The target is a pentapeptide repeat-containing protein from Eubacteriales, possibly just one domain of it. The site combines strands bearing charged, polar and aromatic side chains with neighboring, largely polar loops.

Target sequence: MCKFTISGECFFEECSLKGCNFKDINFASTQFNRCNLSKADFRGAYGYNIDINSNILKKAKFSFPEVTSLLSSLDIIID

The binder is an antibody Fv, which starts as: VH: QVQLQESGAEVMKPGASVKISCKATGYSITDAYTEWVKQRPGHGLEWIGEIIVEEDVTYYNEKFKGKATFTADTSSNTAYMQLSSLTSEDSAVYYCARYRGGTSYWGQGTTLTVSS VL: DIELTQSPATLSVTPGDSVSLSCRASQSISFLLHWYQQKSHESPRLLIKYADELESGIPSRFSGSGSGTDFTLSINSVETEDFGMYFCQQTKKAPYTFGGGTKLEIK

Folding the sequences together gives this model.
Amino acid sequence: MCKFTISGECFFEECSLKGCNFKDINFASTQFNRCNLSKADFRGAYGYNIDINSNILKKAKFSFPEVTSLLSSLDIIID
Amino acid sequence: QVQLQESGAEVMKPGASVKISCKATGYSITDAYTEWVKQRPGHGLEWIGEIIVEEDVTYYNEKFKGKATFTADTSSNTAYMQLSSLTSEDSAVYYCARYRGGTSYWGQGTTLTVSS
Amino acid sequence: DIELTQSPATLSVTPGDSVSLSCRASQSISFLLHWYQQKSHESPRLLIKYADELESGIPSRFSGSGSGTDFTLSINSVETEDFGMYFCQQTKKAPYTFGGGTKLEIK
């Protein structure tokens, strides 16, 4: 279900998006929460906010360098 | 109608293991997440974790890693939680629940008493 | 972990009073907060989902509001069946923690 915050941000909550084609999409900071993203295709996409600890990402496809945004889930320092 | 039926109350000795069952009717456990929650007297509710049967994925609250293990049997439409190395701190009511944007269906609770 | 602080711990009221229960998160959880009622010897019952959406079958005297870190459950004209425990839960980030609860009791 896509929901909007007060600021107008889109939020995917509890969505089955397995195998979806999201290639080249600008997600504009859209958050994914408790979604099944297995086999979803994010190659060329950007602006997504995906917590690896709350979404299923089995065999999801991503492109470098944008895939490094997933590392934010690890609370590490990248310099 | 959707219903979750848990196994009955258990009295166990420290160091033992117990397996609590959660039989679902009215839906397939492959179509929803199954949550496990602990409630001790005088304490609130603690999320133990969940099993996502469709994707064969389990998530555990770090506090319960090594304590709780989730499994499921799709042929009987039943989820299970095993608690190992029981101590008195494990005495509680344990709920299974179906997650669908908040947790709208709960088992009746399984009371576990661990005493020496 | 995201901590949820519920206040007050206990709220004593007379049937017919209108009340508000608070739940405050230690960090933003957007609208991913749910409210439950639990009566003695019963399983929790979902009242409000996603901060402000009334669950089917729940009386309209219950309502929810808030986003971010501050959330409120309101009961307009408390009925005798409403006494019990109320819990909030966040589902923004695992572990999906619950608040400590507010006991609503008859004065």

Numbering runs sequentially along each chain rather than following an antibody scheme, and residues without a heavy-chain or light-chain label belong to the target. All structures and outcomes here are computed predictions, not measurements. Each design is built on, and compared with, the best so far, called the working design.

## Design 1: CDR-H2 and CDR-L2

Against the target, the variant with heavy-chain Glu55Tyr and light-chain Glu55Met is predicted to perform worse than the starting design. It yields no reliable bound structure.

Heavy-chain Glu55 originally forms a salt bridge with target Lys18, hydrogen-bonds to Asn36 and Ser38, lies against Ile56 and reaches Lys58 through its backbone. Light-chain Glu55 has no lasting contact. Replacing the well-connected carboxylate with a bulky neutral ring is the likelier problem, though the changes are not separated.

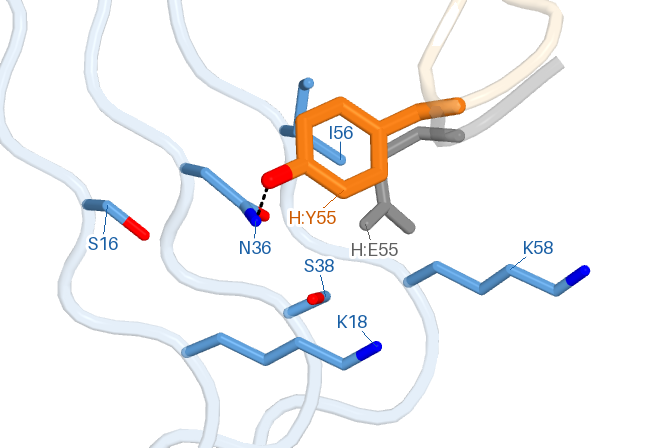
Heavy-chain Glu55Tyr near target Lys18, Asn36, Ser38 and Ile56, with the old side chain gray, the new one orange and target residues blue. Here and below, any dashes link polar atoms that lie close in one sampled model; the text goes by what most predictions agree on, which may be fewer bonds.

## Design 2: CDR-H2 and CDR-H3

With heavy-chain Asp56Arg and Arg100Ile, the predicted grip on the target loosens. The complex cannot be modelled with confidence.

Beforehand, heavy-chain Asp56 only grazes target Lys58, and heavy-chain Arg100 only grazes Glu14. Both pairs are oppositely charged, however, so reversing one charge and removing the other may cost longer-range attraction.

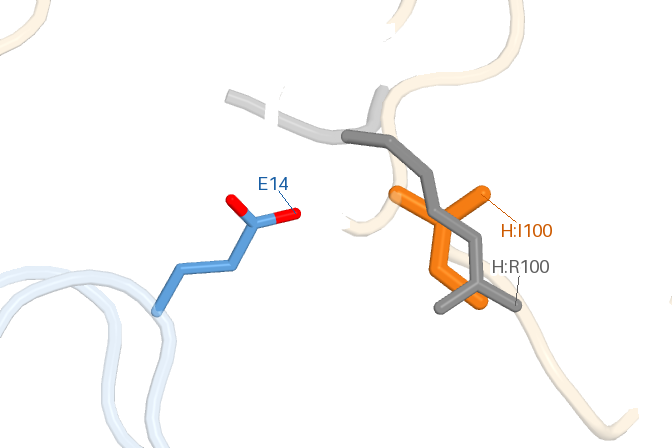
Heavy-chain Arg100Ile beside target Glu14, with the variant laid onto the earlier pose.

## Design 3: CDR-H3

The change is heavy-chain Thr103Asn, and the computed hold is neither tighter nor looser.

Neither small polar side chain keeps contact with the target. Elsewhere, heavy-chain Tyr33 gains a hydrogen bond to the Arg34 backbone and light-chain Tyr50 loses one to Glu14, among other shifts with no clear net effect. The starting sequence remains the working design.

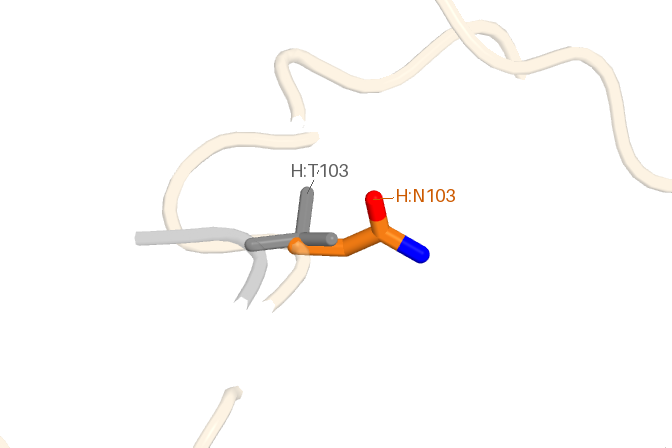
Heavy-chain Thr103Asn, with no target residue near enough to draw.

## Design 4: CDR-H3

Calculations indicate that heavy-chain Tyr99Glu disfavors complex formation. No dependable pose emerges.

The tyrosine rests against target Glu14 and Arg34 and hydrogen-bonds to Glu13 and Arg34. Glutamate might seem a good partner for the arginine, but it removes the ring and brings negative charge close to Glu13 and Glu14, which probably outweighs that attraction.

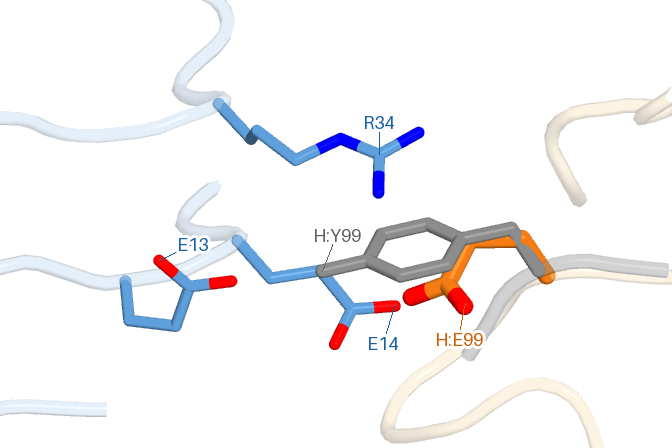
Heavy-chain Tyr99Glu among target Glu13, Glu14 and Arg34, with the variant laid onto the earlier pose.

## Design 5: CDR-L1 and CDR-L3

As for light-chain Ser30Trp with Lys92Gly, the binder is expected to bind better. This becomes the working design.

Like the serine, the tryptophan meets target Phe11, but it offers that ring a much broader nonpolar face. The lysine only skims Gln31, Asn33 and Ser54, so glycine, still brushing Asn33, gives up little. Heavy-chain Tyr99 loses its hydrogen bond to Arg34, and light-chain Tyr50 its contact with Lys3. This design alone cannot divide the credit.

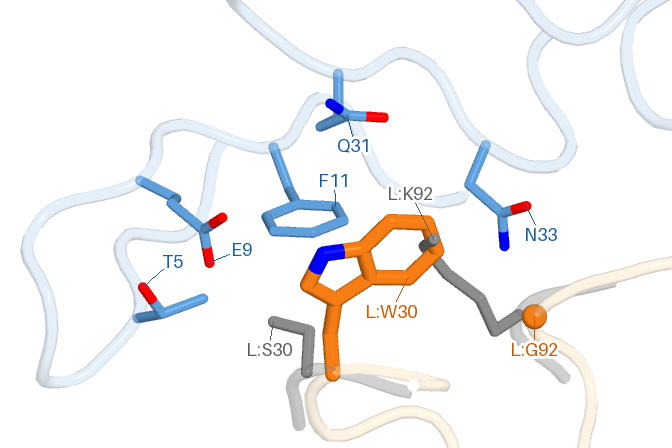
Light-chain Ser30Trp and Lys92Gly near target Phe11, Gln31 and Asn33.

## Design 6: CDR-H2 and CDR-L1

The variant with heavy-chain Val57Gln and light-chain Phe31Tyr is predicted to perform far worse than the working design. Its placement on the target is unresolved.

The valine lies against target Lys58, and the phenylalanine against Lys3, Thr5 and Phe11. Both changes add polar groups where nonpolar surfaces made contact. Burying such groups without partners could be costly, but either change may be responsible.

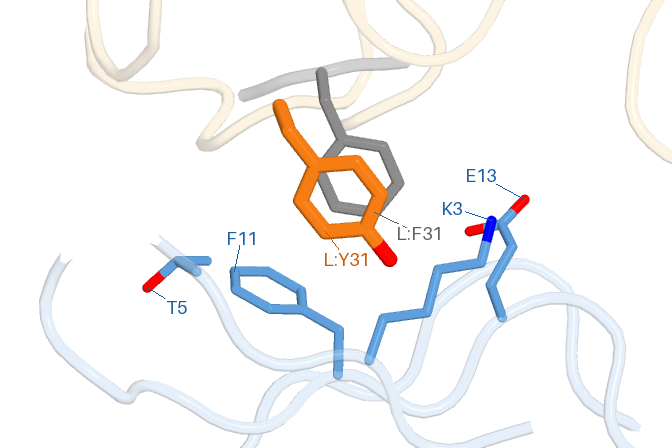
Light-chain Phe31Tyr beside target Lys3, Thr5, Phe11 and Glu13.

## Design 7: CDR-H2 and CDR-L3

With heavy-chain Tyr59Trp and light-chain Ala94Lys, the modelled grip tightens. Both changes enter the working design.

The tyrosine's hydrogen bond to the target Asn55 backbone gives way to tryptophan lying against Asn53. Where alanine hardly reaches Asn53, the longer lysine hydrogen-bonds to its backbone. Light-chain Leu32 also gains contact with Phe11. The new side chains thus engage the same loop in complementary ways, and either or both may help.

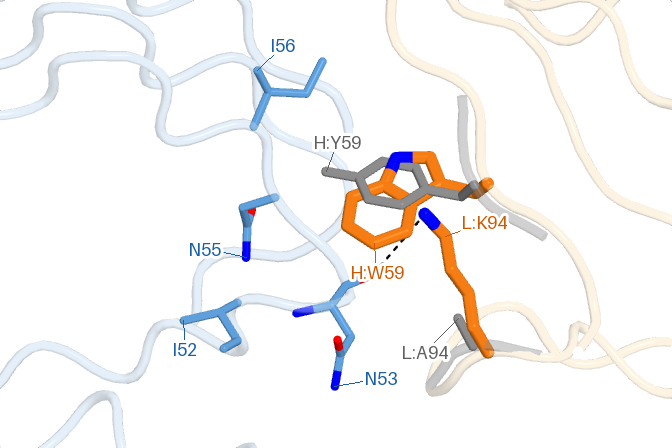
Heavy-chain Tyr59Trp and light-chain Ala94Lys around target Ile52, Asn53, Asn55 and Ile56.

## Design 8: CDR-L3

Here the change is light-chain Thr91Gly, and the predicted hold stays about the same.

This position hydrogen-bonds to target Asn33 through its own backbone, which glycine can do too. The side chain appears dispensable, but with nothing gained, the working design keeps threonine.

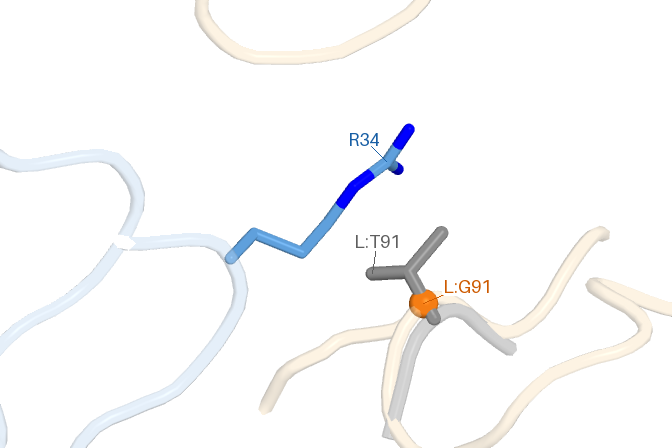
Light-chain Thr91Gly near target Arg34.

## Design 9: CDR-L1

Calculations indicate that light-chain Trp30Ser disfavors binding.

In the working design, tryptophan covers target Phe11 and Gln31, whereas serine scarcely reaches Phe11. Because light-chain Gly92 stays in place, this reversal isolates the tryptophan's contribution, probably the surface its large ring buries. Tryptophan is retained.

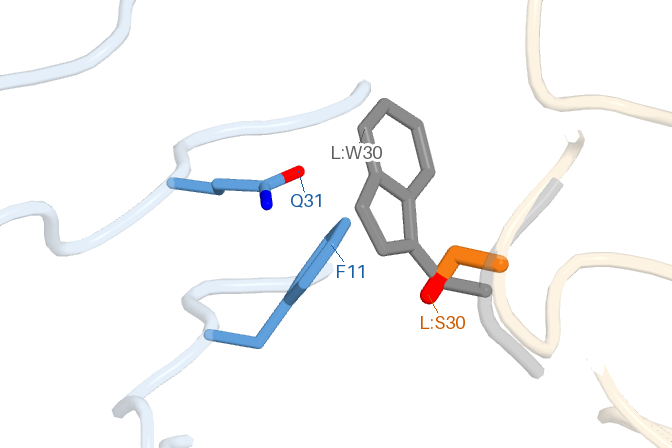
Light-chain Trp30Ser beside target Phe11 and Gln31.

## Design 10: CDR-H2 and CDR-L3

With heavy-chain Asp56Glu and light-chain Tyr96Thr, the binder ends up with weaker predicted binding.

Either acid only grazes target Lys58. The tyrosine, however, lies against Arg34 and hydrogen-bonds to it, while the short threonine makes only a glancing contact. Light-chain Lys94 loses its bond to Asn53 and sits near the like-charged Arg34, and light-chain Trp30 loses Gln31. Removing the tyrosine is the more plausible cause, although it is not tested alone.

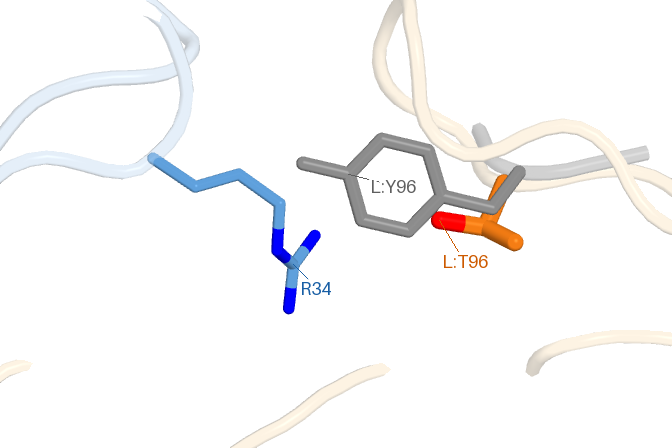
Light-chain Tyr96Thr beside target Arg34.

## Design 11: CDR-H3

Against the target, heavy-chain Gly101Lys is predicted to perform on par with the working design.

Both residues hydrogen-bond to target Glu14 through their backbone. The added positive charge forms no salt bridge, a reminder that a nearby opposite charge does not guarantee pairing. Glycine stays.

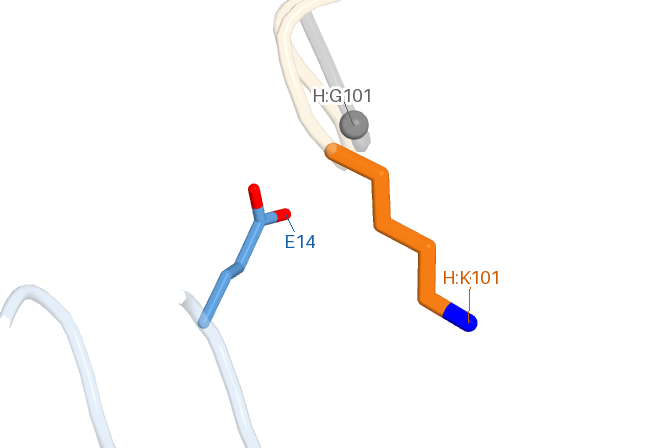
Heavy-chain Gly101Lys beside target Glu14.

## Design 12: CDR-H3

With heavy-chain Tyr99Phe, the computed grip tightens. Phenylalanine joins the working design.

Both rings lie against target Glu14 and Arg34, so the contacts do not explain the gain. The tyrosine makes no steady hydrogen bond in the preceding working design, and dropping its hydroxyl may avoid burying a poorly satisfied polar group. Together with the glutamate result, this suggests that the ring is what counts.

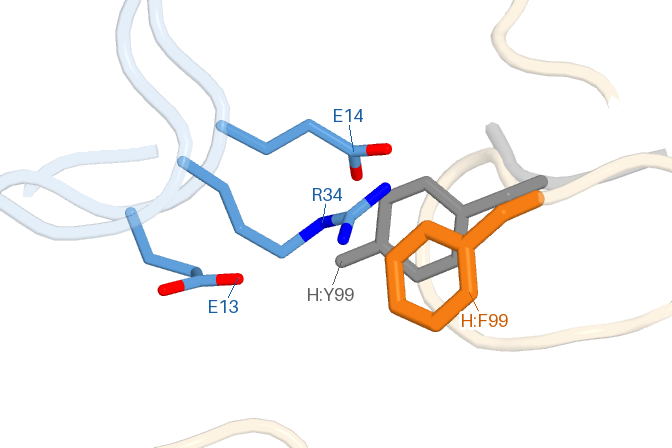
Heavy-chain Tyr99Phe among target Glu13, Glu14 and Arg34.

## Design 13: CDR-L1 and CDR-L2

The changes are light-chain Leu32Trp and Tyr50Phe, and the predicted hold is far looser.

Tryptophan keeps the leucine's contacts with target Phe11 and Asn33 and hydrogen-bonds to Glu13. Phenylalanine still meets Met1 and Glu13 and gains a backbone hydrogen bond to Lys3, but loses the tyrosine's bonds to Glu13 and Glu14.

Heavy-chain Phe99 no longer lies against Glu14 and Arg34, making a backbone bond to Arg34 instead, and heavy-chain Glu54 loses its salt bridge with Lys18. Added bulk, the missing hydroxyl or both may unsettle the wider interface.

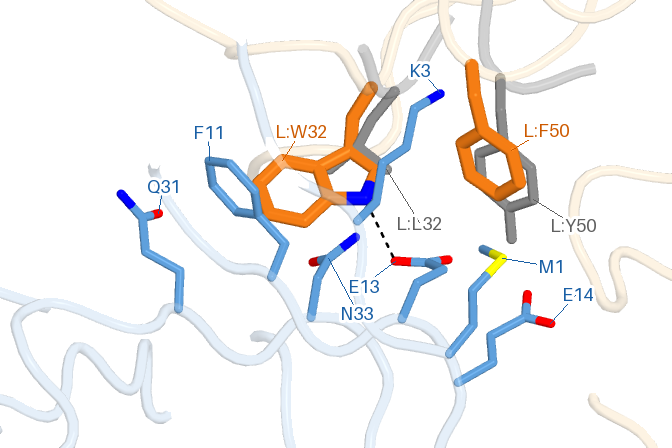
Light-chain Leu32Trp and Tyr50Phe near target Met1, Lys3, Phe11, Glu13, Glu14 and Asn33.

## Design 14: CDR-H2 and CDR-H3

Calculations indicate that heavy-chain Trp59Tyr with Gly101Lys disfavors complex formation.

Tryptophan rests against target Asn53, whereas tyrosine only skims Ile52, Asn53 and Asn55, without recovering its original hydrogen bond. The lysine preserves the backbone bond to Glu14. Since it is neutral on its own in design 11, the loss probably comes from the smaller ring. Neither change is kept.

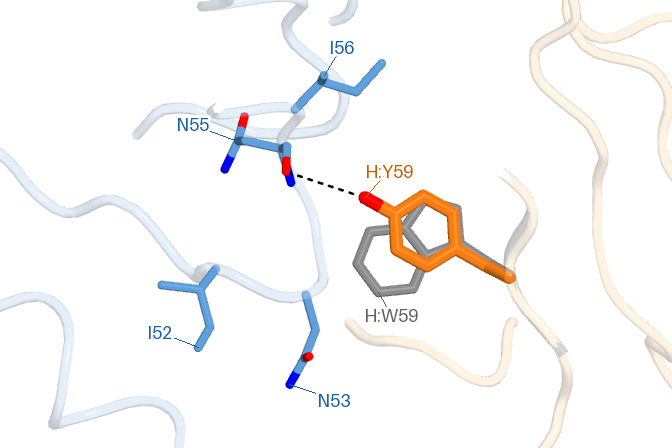
Heavy-chain Trp59Tyr near target Ile52, Asn53, Asn55 and Ile56.

## Design 15: CDR-H3 and CDR-L3

As for heavy-chain Phe99Tyr with light-chain Lys94Ala, the binder is expected to bind worse.

Tyrosine keeps the ring contacts with target Glu14 and Arg34 and adds a hydrogen bond to Glu14, while alanine loses the bond to the Asn53 backbone. Also gone are heavy-chain Tyr33 against Arg34, the heavy-chain Glu54 salt bridge with Lys18, and light-chain Leu32 against Phe11. Design 12 already favors phenylalanine, so the lysine's own contribution remains uncertain.

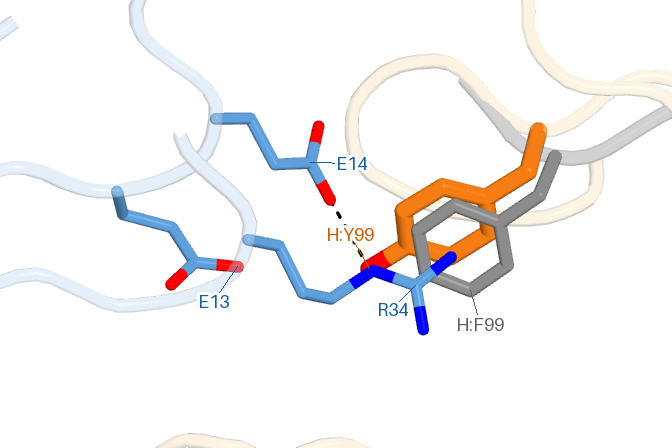
Heavy-chain Phe99Tyr among target Glu13, Glu14 and Arg34.

## What the target wants

The best overall is design 12, carrying heavy-chain Tyr59Trp and Tyr99Phe with light-chain Ser30Trp, Lys92Gly and Ala94Lys. It is predicted to bind far better than the start, with moderate confidence in the modelled interface.

Final sequence: VH: QVQLQESGAEVMKPGASVKISCKATGYSITDAYTEWVKQRPGHGLEWIGEIIVEEDVTWYNEKFKGKATFTADTSSNTAYMQLSSLTSEDSAVYYCARFRGGTSYWGQGTTLTVSS VL: DIELTQSPATLSVTPGDSVSLSCRASQSIWFLLHWYQQKSHESPRLLIKYADELESGIPSRFSGSGSGTDFTLSINSVETEDFGMYFCQQTGKKPYTFGGGTKLEIK

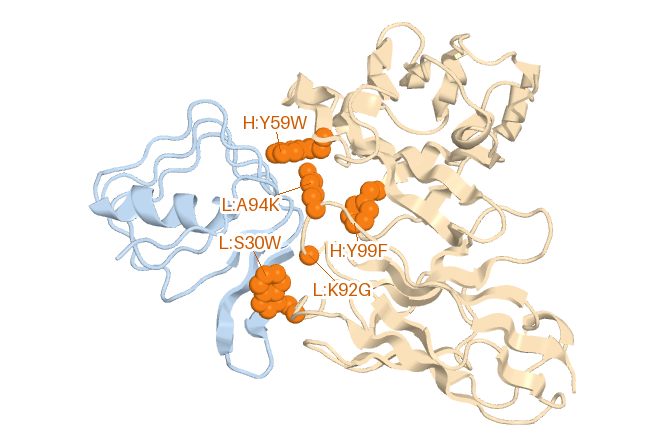
The final complex, with the target pale blue, the binder pale orange and the changed side chains as orange spheres.

The predictions favor surrounding target Arg34 with acids and rings: heavy-chain Glu35 and Glu50 supply salt bridges, while heavy-chain Tyr33, heavy-chain Phe99 and light-chain Tyr96 lie against it. Heavy-chain Glu54 and Glu55 pair with Lys18, and light-chain Glu53 with Lys3.

They also favor nonpolar cover for Phe11 from light-chain Trp30, Phe31 and Leu32, and a large ring against Asn53 from heavy-chain Trp59, possibly helped by light-chain Lys94. Heavy-chain 101 and light-chain 91 bond through their backbones and tolerate the changes tried.

The predictions argue against an acid at heavy-chain 99 or a small residue at light-chain 30. Less certainly, since the evidence comes from paired changes, they discourage removing the charges at heavy-chain 55, 56 and 100, adding polarity at heavy-chain 57 or light-chain 31, enlarging light-chain Leu32, or giving up the hydrogen-bonding light-chain Tyr50 and Tyr96.